Designing a nanobody against mouse D-dopachrome decarboxylase

This site on mouse D-dopachrome decarboxylase mixes greasy helical surface with charged side chains and exposed loops. A binder must cover the nonpolar parts while compensating any polar groups it takes away from water. All structures and binding effects here come from computation, not measurement.

Target: PFVELETNLPASRIPAGLENRLCAATATILDKPEDRVSVTIRPGMTLLMNKSTEPCAHLLVSSIGVVGTAEQNRTHSASFFKFLTEELSLDQDRIVIRFFPLEAWQIGKKGTVMTFL

Starting nanobody: QWQLVESGGGLVQAGGSLRLSCTASGRTISNAVMGWYRQTAGNEREWVAYIISSRFIIYADSVKGRFTISRDNAKNTVYLQMNSLKPEDTAVYYCAARVRLSGSSGSGDFEESWGQGTPVTVSS

Computed backbone of the complex, before any changes:
């Protein structure tokens, strides 16, 4: 799985160790091995959400097989929102999550695609 | 600003157990995000365990199944039960608390506090 966090919070406001905790949280929420989770954090972004530049965040969650239905994603969303609101001290209306289902052939690794690994 | 005091560290043989405590004063922990971190000499602090609520608890992979974090709101204390200790668990263990600042709405403001640390040594 891949999780990418974009926020207009400055780097100094990102809690220490967030990348490791987001990795662990993602593994738990998606029921995937933690060593298979890739985390990116992009602080200091220019973001406009609902006509406001107040602190906010986007989370992109990409994974094989676990983000493909509304019911799956509703469950994931509830857990990720709880994590993000507490870690970043953001209100729920300042967070948006995008789920992107992947197929194994869309992920390149070791010079091939996950279909053959 | 509030104060966190760790206790329960010490010397223990590999395979043994220790229970760390972190008692807060000045504020209640009931609304705080609580965590345990550890640090070896010359390295950055690494996250160990994290509790948002009684239902959302996350552990670092290196301690899963051996360590348990819990809180007792009545005693204003968070615990780390460390079982099956290994020499690589040797570190200074820090308790941390984060709470959203009063009057901050949608701003991302929080107060973060750390304890002074409690050393843990695991001998082989």
């Amino acid at each position: 799985p891949f999780v990418e966090l974009e926020t207009n919070l400055p780097a100094s406001r990102i809690p220490a160790g967030l990348e490791n905790r987001l990795c662990a949280a993602t593994a738990t929420i998606l029921d995937k091995p933690e060593d298979r989770v890739s985390v990116t954090i992009r602080p200091g972004m220019t973001l406009l959400m609902n006509k406001s530049t107040e602190p906010c965040a986007h989370l992109l969650v990409s994974s094989i097989g676990v983000v493909g239905t509304a019911e799956q994603n509703r469950t994931h969303s509830a857990s990720f929102f709880k994590f993000l609101t507490e870690e970043l001290s953001l209100d729920q209306d300042r967070i948006v999550i995008r789920f992107f289902p992947l197929e194994a052939w869309q992920i390149g690794k070791k010079g091939t695609v996950m279909t053959f690994l | 600003q509030w104060q966190l005091v760790e206790s329960g560290g010490g010397l223990v043989q590999a395979g043994g157990s220790l229970r760390l405590s972190c008692t807060a004063s000045g504020r209640t922990i009931s609304n705080a995000v609580m965590g345990w971190y550890r640090q070896t000499a010359g390295n950055e602090r690494e996250w160990v365990a994290y509790i948002i609520s009684s239902r959302f608890i996350i552990y670092a992979d290196s301690v899963k199944g051996r360590f348990t974090i819990s809180r007792d709101n009545a005693k204003n204390t968070v615990y780390l039960q460390m079982n099956s200790l290994k020499p690589e668990d040797t570190a200074v263990y820090y308790c941390a608390a984060r709470v959203r600042l009063s009057g901050s709405s949608g701003s991302g403001d929080f107060e973060e506090s750390w304890g002074q640390g409690t050393p843990v040594t695991v001998s082989s």

Numbering runs sequentially along each chain, not by an antibody scheme. Mutations are in the binder, and the residues they contact are the target's. Each variant is made from and compared with the reference, the best design so far.

Problem. In CDR2, Ile52 lies against Lys82, Phe83 and Glu86. Is the interaction likely to be reinforced by mutating isoleucine 52 to tyrosine?

Solution. Yes, likely greatly reinforced, and this becomes the reference. Tyr52 keeps those contacts and reaches Glu87, taking over a hydrogen bond from binder Tyr50. A ring tipped with a hydroxyl probably suits this partly aromatic, partly acidic patch.

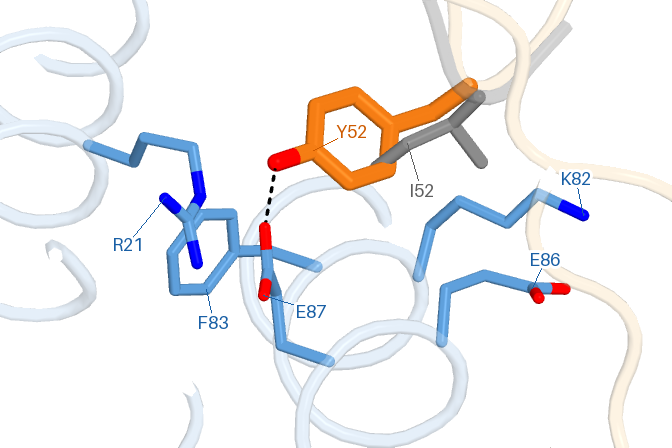
Isoleucine 52 (gray) to tyrosine (orange), with target Lys82, Phe83, Glu86 and Glu87 (blue). The close-ups each come from a single predicted structure, whose polar contacts are dashed; a bond that most other predictions lack is treated as absent in the text.

Problem. Tyr52 touches Lys82, Phe83, Glu86 and Glu87. Would binding be better or worse after mutating tyrosine 52 to threonine?

Solution. Slightly worse, by prediction, so tyrosine stays. Thr52 reaches only Glu86. Binder Tyr50 picks up Phe83 and Glu87, perhaps softening the loss.

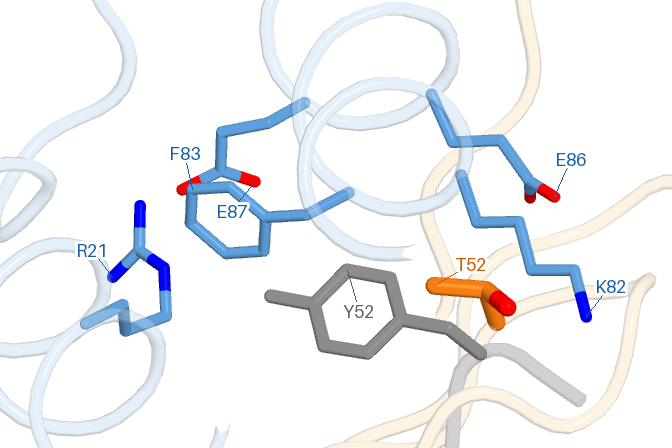
Tyrosine 52 to threonine, with target Phe83, Glu86 and Glu87.

Problem. In CDR3, Arg100 forms a salt bridge with Asp91 and hydrogen-bonds to the Ser89 and Leu90 backbone. What would you expect from arginine 100 to glutamine?

Solution. Expect roughly unchanged binding; the reference stands. Gln100 only rests against Ser89, but new hydrogen bonds elsewhere may compensate.

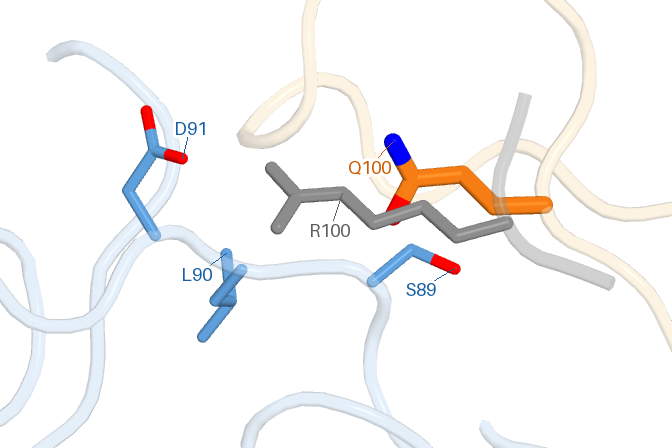
Arginine 100 to glutamine, with target Ser89, Leu90 and Asp91.

Problem. In CDR3, Arg98 touches Pro15 and pairs with Glu87, Val99 has no steady partner, and Gly106 grazes the target. Are arginine 98 to lysine, valine 99 to glycine and glycine 106 to tyrosine together likely to reinforce the interaction?

Solution. No, it is likely left as is, and none is kept. The binder shifts, Lys98 bonds to the Glu86 backbone and Tyr106 meets Gln92. Gains may offset losses, including binder Tyr52's bond to Glu87.

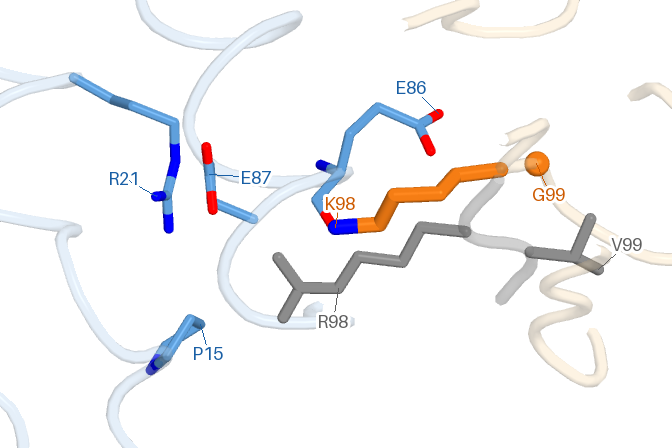
Arginine 98 to lysine and valine 99 to glycine, with target Pro15, Glu86 and Glu87.

Problem. In CDR3, Gly108 shares a backbone hydrogen bond with Ser89. Would binding be better or worse after mutating glycine 108 to tyrosine?

Solution. Better, as modelled, making this the reference. Tyr108 lies against Leu9, Arg13 and Pro55, and that added packing probably outweighs the lost bond.

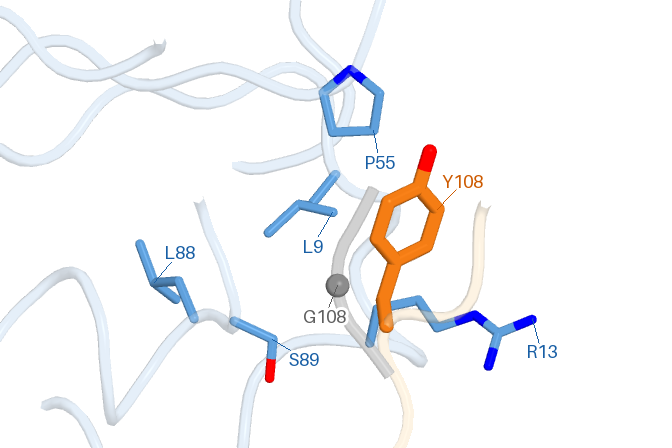
Glycine 108 to tyrosine, with target Leu9, Arg13 and Pro55.

Problem. In CDR2, Ile58 covers Arg21, Ala24 and Ala25. What would you expect from isoleucine 58 to valine?

Solution. Expect similar binding; isoleucine stays. Val58 retains only Ala25, suggesting that a smaller hydrophobic group suffices.

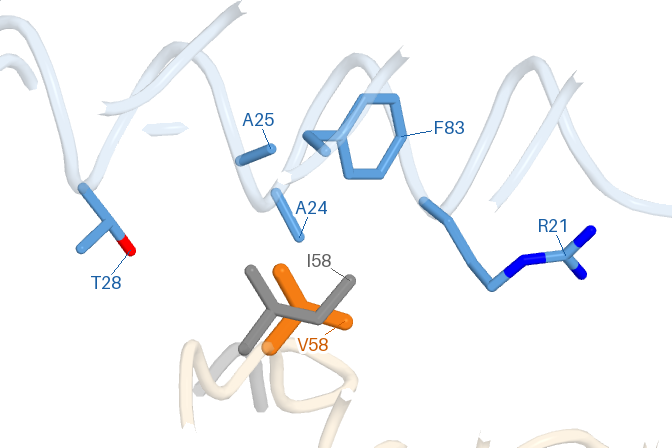
Isoleucine 58 to valine, with target Arg21, Ala24 and Ala25.

Problem. In CDR3, Phe110 rests on Pro15. Is phenylalanine 110 to tyrosine likely to reinforce the interaction?

Solution. No, it is likely undermined, so phenylalanine stays. Tyr110 merely brushes Ser89, and binder Ser53 loses its bonds to Glu86. The added hydroxyl may be hard to accommodate.

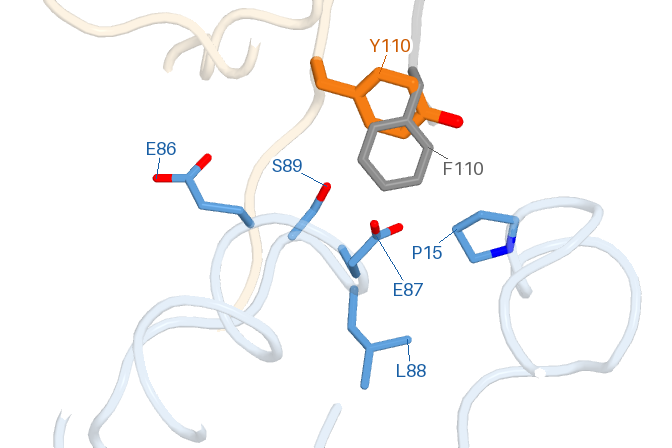
Phenylalanine 110 to tyrosine, with target Pro15 and Ser89.

Problem. Val33 in CDR1 touches Glu86, Arg55 in CDR2 has no steady partner, and Tyr108 covers Leu9, Arg13 and Pro55. Would binding be better or worse with valine 33 to threonine, arginine 55 to glycine and tyrosine 108 to glycine?

Solution. Slightly better, by prediction, and all three enter the reference. Thr33 hydrogen-bonds to Glu86, Gly108 bonds to the Leu88 backbone, and Gly55 makes no lasting contact. The new bonds may help repay the lost ring, though no single mutation can be credited.

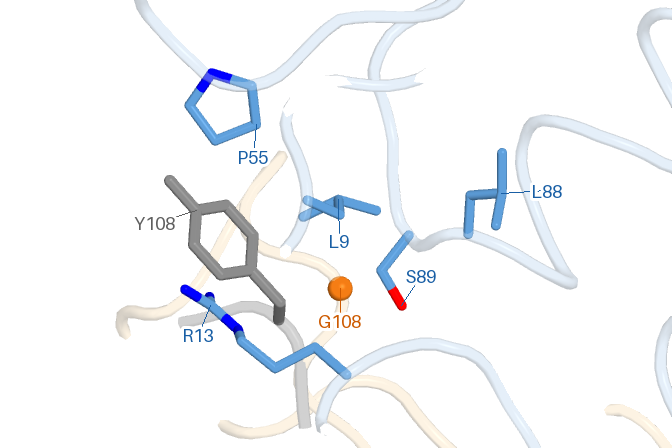
Tyrosine 108 to glycine, with target Leu9, Arg13, Pro55 and Leu88.

Problem. In CDR2, Ser54 touches Lys82 and bonds through its backbone to Glu86. What would you expect from serine 54 to aspartate?

Solution. Expect weaker binding, likely; serine stays. Asp54 still touches Lys82 but loses the bond and brings negative charge near Glu86, which probably repels it.

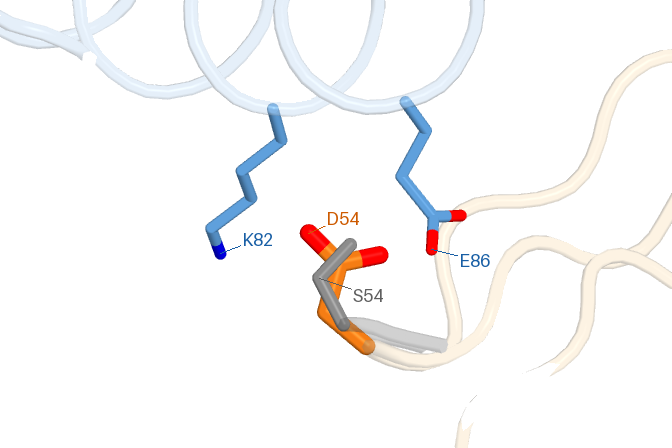
Serine 54 to aspartate, with target Lys82 and Glu86.

Problem. Ala32 in CDR1 grazes Glu86, Ser54 meets Lys82 and Glu86, and Phe110 touches Pro15. Are alanine 32 to tyrosine, serine 54 to glutamate and phenylalanine 110 to aspartate likely to reinforce the interaction?

Solution. No, it is likely undermined, and none is kept. Tyr32 finds no steady partner, Glu54 keeps serine's contacts, and Asp110 bonds to Ser89. Two added acids may suit this acidic stretch poorly, but their effects cannot be separated.

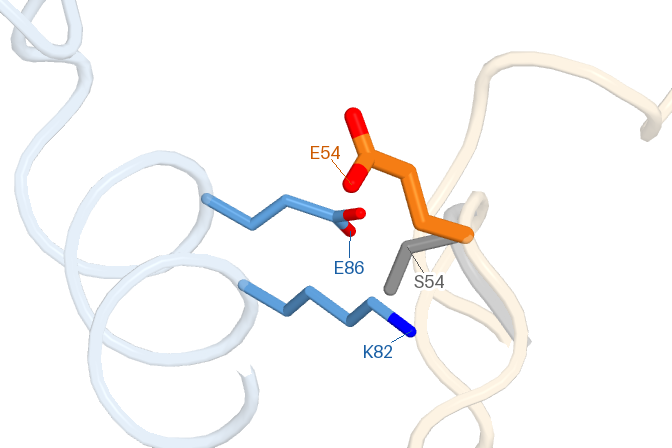
Serine 54 to glutamate, with target Lys82 and Glu86.

Problem. Ser54 bonds to Glu86, Gly108 to Leu88, and Asp109 to Arg13 and Ser89. Would binding be better or worse with serine 54 to aspartate, glycine 108 to glutamine and aspartate 109 to tyrosine?

Solution. Far worse, as computed; the reference stands. Asp54 sits near Glu86, Gln108 meets Asp91, and Tyr109 forfeits the Arg13 salt bridge. Disrupted CDR3 bonding plausibly compounds the repulsion.

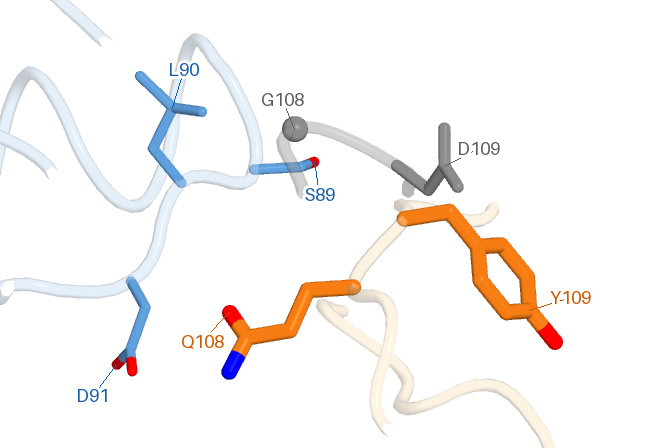
Glycine 108 to glutamine and aspartate 109 to tyrosine, with target Ser89, Leu90 and Asp91 and the old binder overlaid on the new pose.

Problem. Asp109 pairs with Arg13 and bonds through its backbone to Ser89. What would you expect from aspartate 109 to glutamate?

Solution. Expect little change in binding; aspartate stays. Glu109 preserves both interactions, so the extra length seems tolerated.

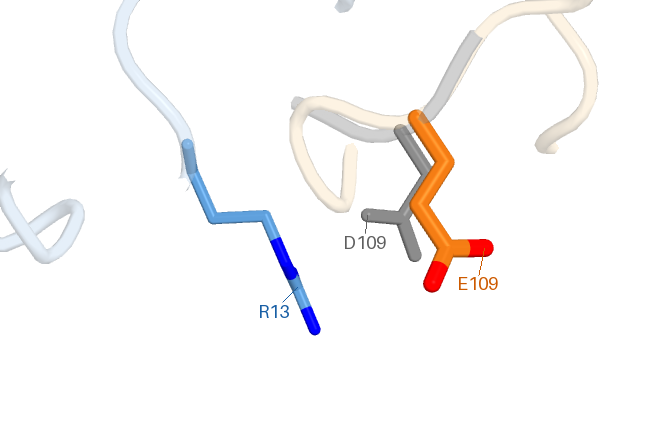
Aspartate 109 to glutamate, with target Arg13.

Problem. Arg98 pairs with Glu87 but lies near the positive Arg21. Is arginine 98 to valine likely to reinforce the interaction?

Solution. No, it is likely left as is, and arginine stays. Val98 makes no steady contact. Losing an attraction and a repulsion together may roughly cancel.

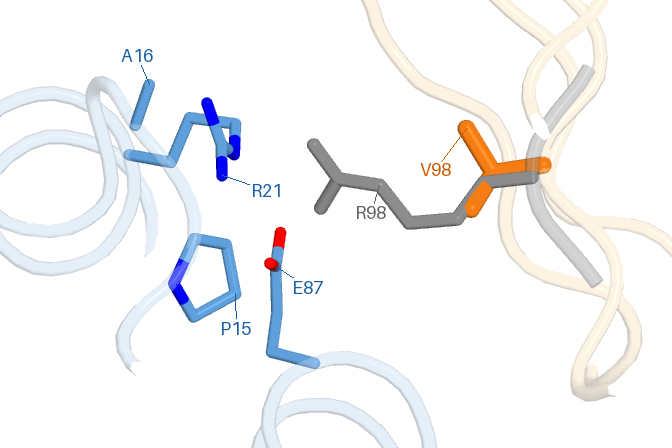
Arginine 98 to valine, with target Arg21 and Glu87.

Problem. Arg100 now bonds to the Thr85 and Ser89 backbone and pairs with Asp91. Would binding be better or worse after mutating arginine 100 to leucine?

Solution. Worse, by prediction, so arginine stays. Leu100 touches only Ser89, and binder Asp109 loses its salt bridge. Since glutamine is tolerated in an earlier reference, polarity probably matters more here than charge.

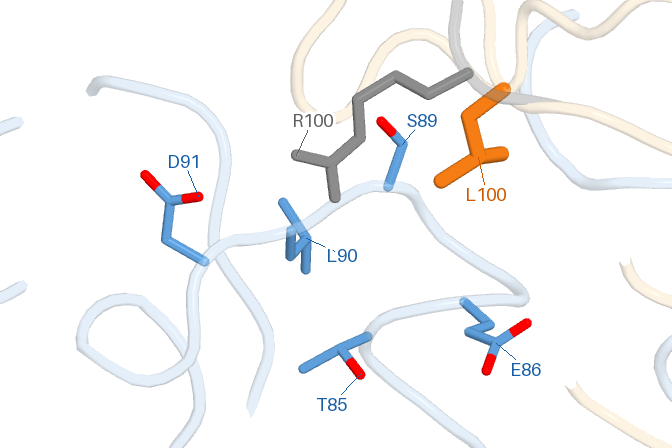
Arginine 100 to leucine, with target Thr85, Ser89 and Asp91.

Problem. Tyr52 contacts Phe83, Glu86 and Glu87, Ser54 meets Lys82 and Glu86, and Gly55 has no steady partner. What would you expect from tyrosine 52 to threonine, serine 54 to threonine and glycine 55 to glutamate?

Solution. Expect much weaker binding; none is kept. Thr52 retains only Glu86, Thr54 scarcely reaches its neighbours, and Glu55 finds no partner. Loosening two nearby contacts while adding an acid may be too much for CDR2.

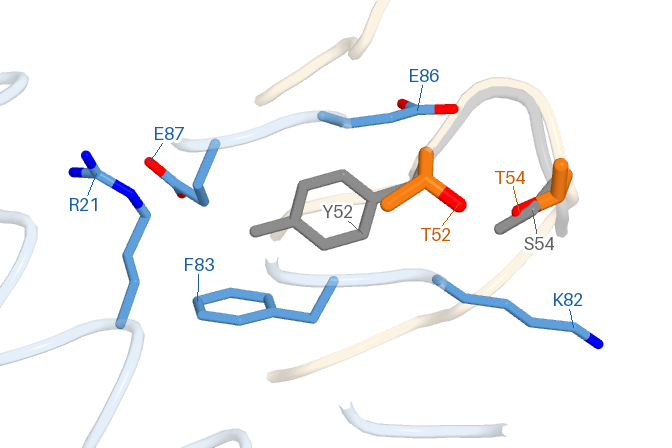
Tyrosine 52 and serine 54 to threonine, with target Lys82, Phe83, Glu86 and Glu87.

Problem. Gly106 shares a backbone hydrogen bond with Ser89. Is glycine 106 to tyrosine alone likely to reinforce the interaction?

Solution. No, it is likely unchanged, and glycine stays. Tyr106 lies along Ser89, Leu90 and Asp91, apparently an even trade of bonding for packing.

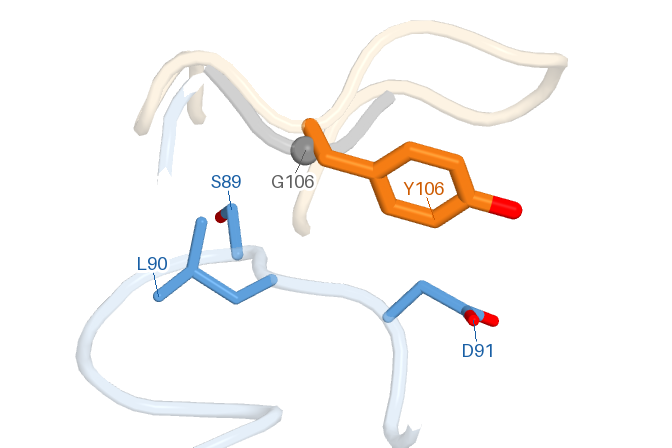
Glycine 106 to tyrosine, with target Ser89, Leu90 and Asp91.

Problem. In CDR3, the Ser107 backbone bonds to Arg13. Would binding be better or worse after mutating serine 107 to isoleucine?

Solution. Worse, as modelled, so serine stays. Ile107 loses that bond and only skims Leu9, Pro55 and Leu88 through Leu90. Its branched bulk may distort the binder's loop.

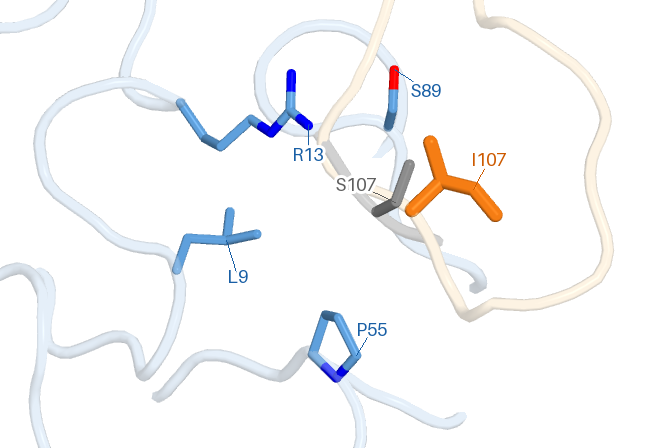
Serine 107 to isoleucine, with target Leu9, Arg13, Pro55 and Ser89.

The best design, predicted to bind far better than the start, carries valine 33 to threonine, isoleucine 52 to tyrosine and arginine 55 to glycine.

Final nanobody: QWQLVESGGGLVQAGGSLRLSCTASGRTISNATMGWYRQTAGNEREWVAYIYSSGFIIYADSVKGRFTISRDNAKNTVYLQMNSLKPEDTAVYYCAARVRLSGSSGSGDFEESWGQGTPVTVSS

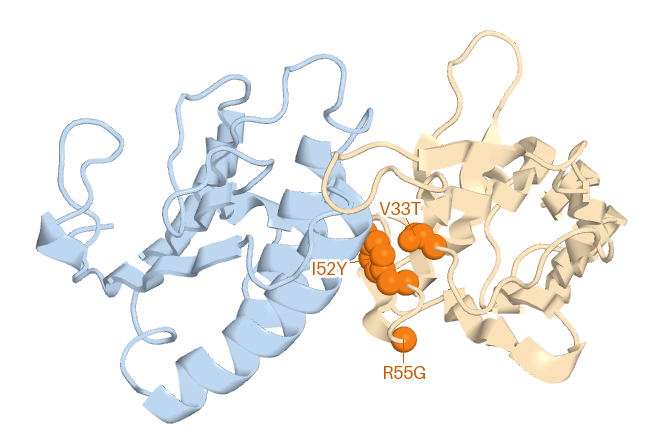
The final complex, with the target pale blue, the binder pale orange and changed side chains as orange spheres.

On the target's helices, the predictions favor tyrosine at binder position 52, spanning Phe83 and Glu87, alongside hydrophobic packing from binder Trp47, Tyr50, Phe56 and Ile58. Small polar binder residues at 33, 53 and 54 supply hydrogen bonds to target Glu86.

In CDR3, they favor a polar side chain at 100, serine at 107 and phenylalanine at 110. Either acid at 109 can pair with target Arg13, and positions 98 and 106 are permissive. Tyrosine at 108 helps on its own, although the best design has glycine. The predictions argue against aspartate at 54, greasy replacements at 100 or 107, and a hydroxyl on the ring at 110.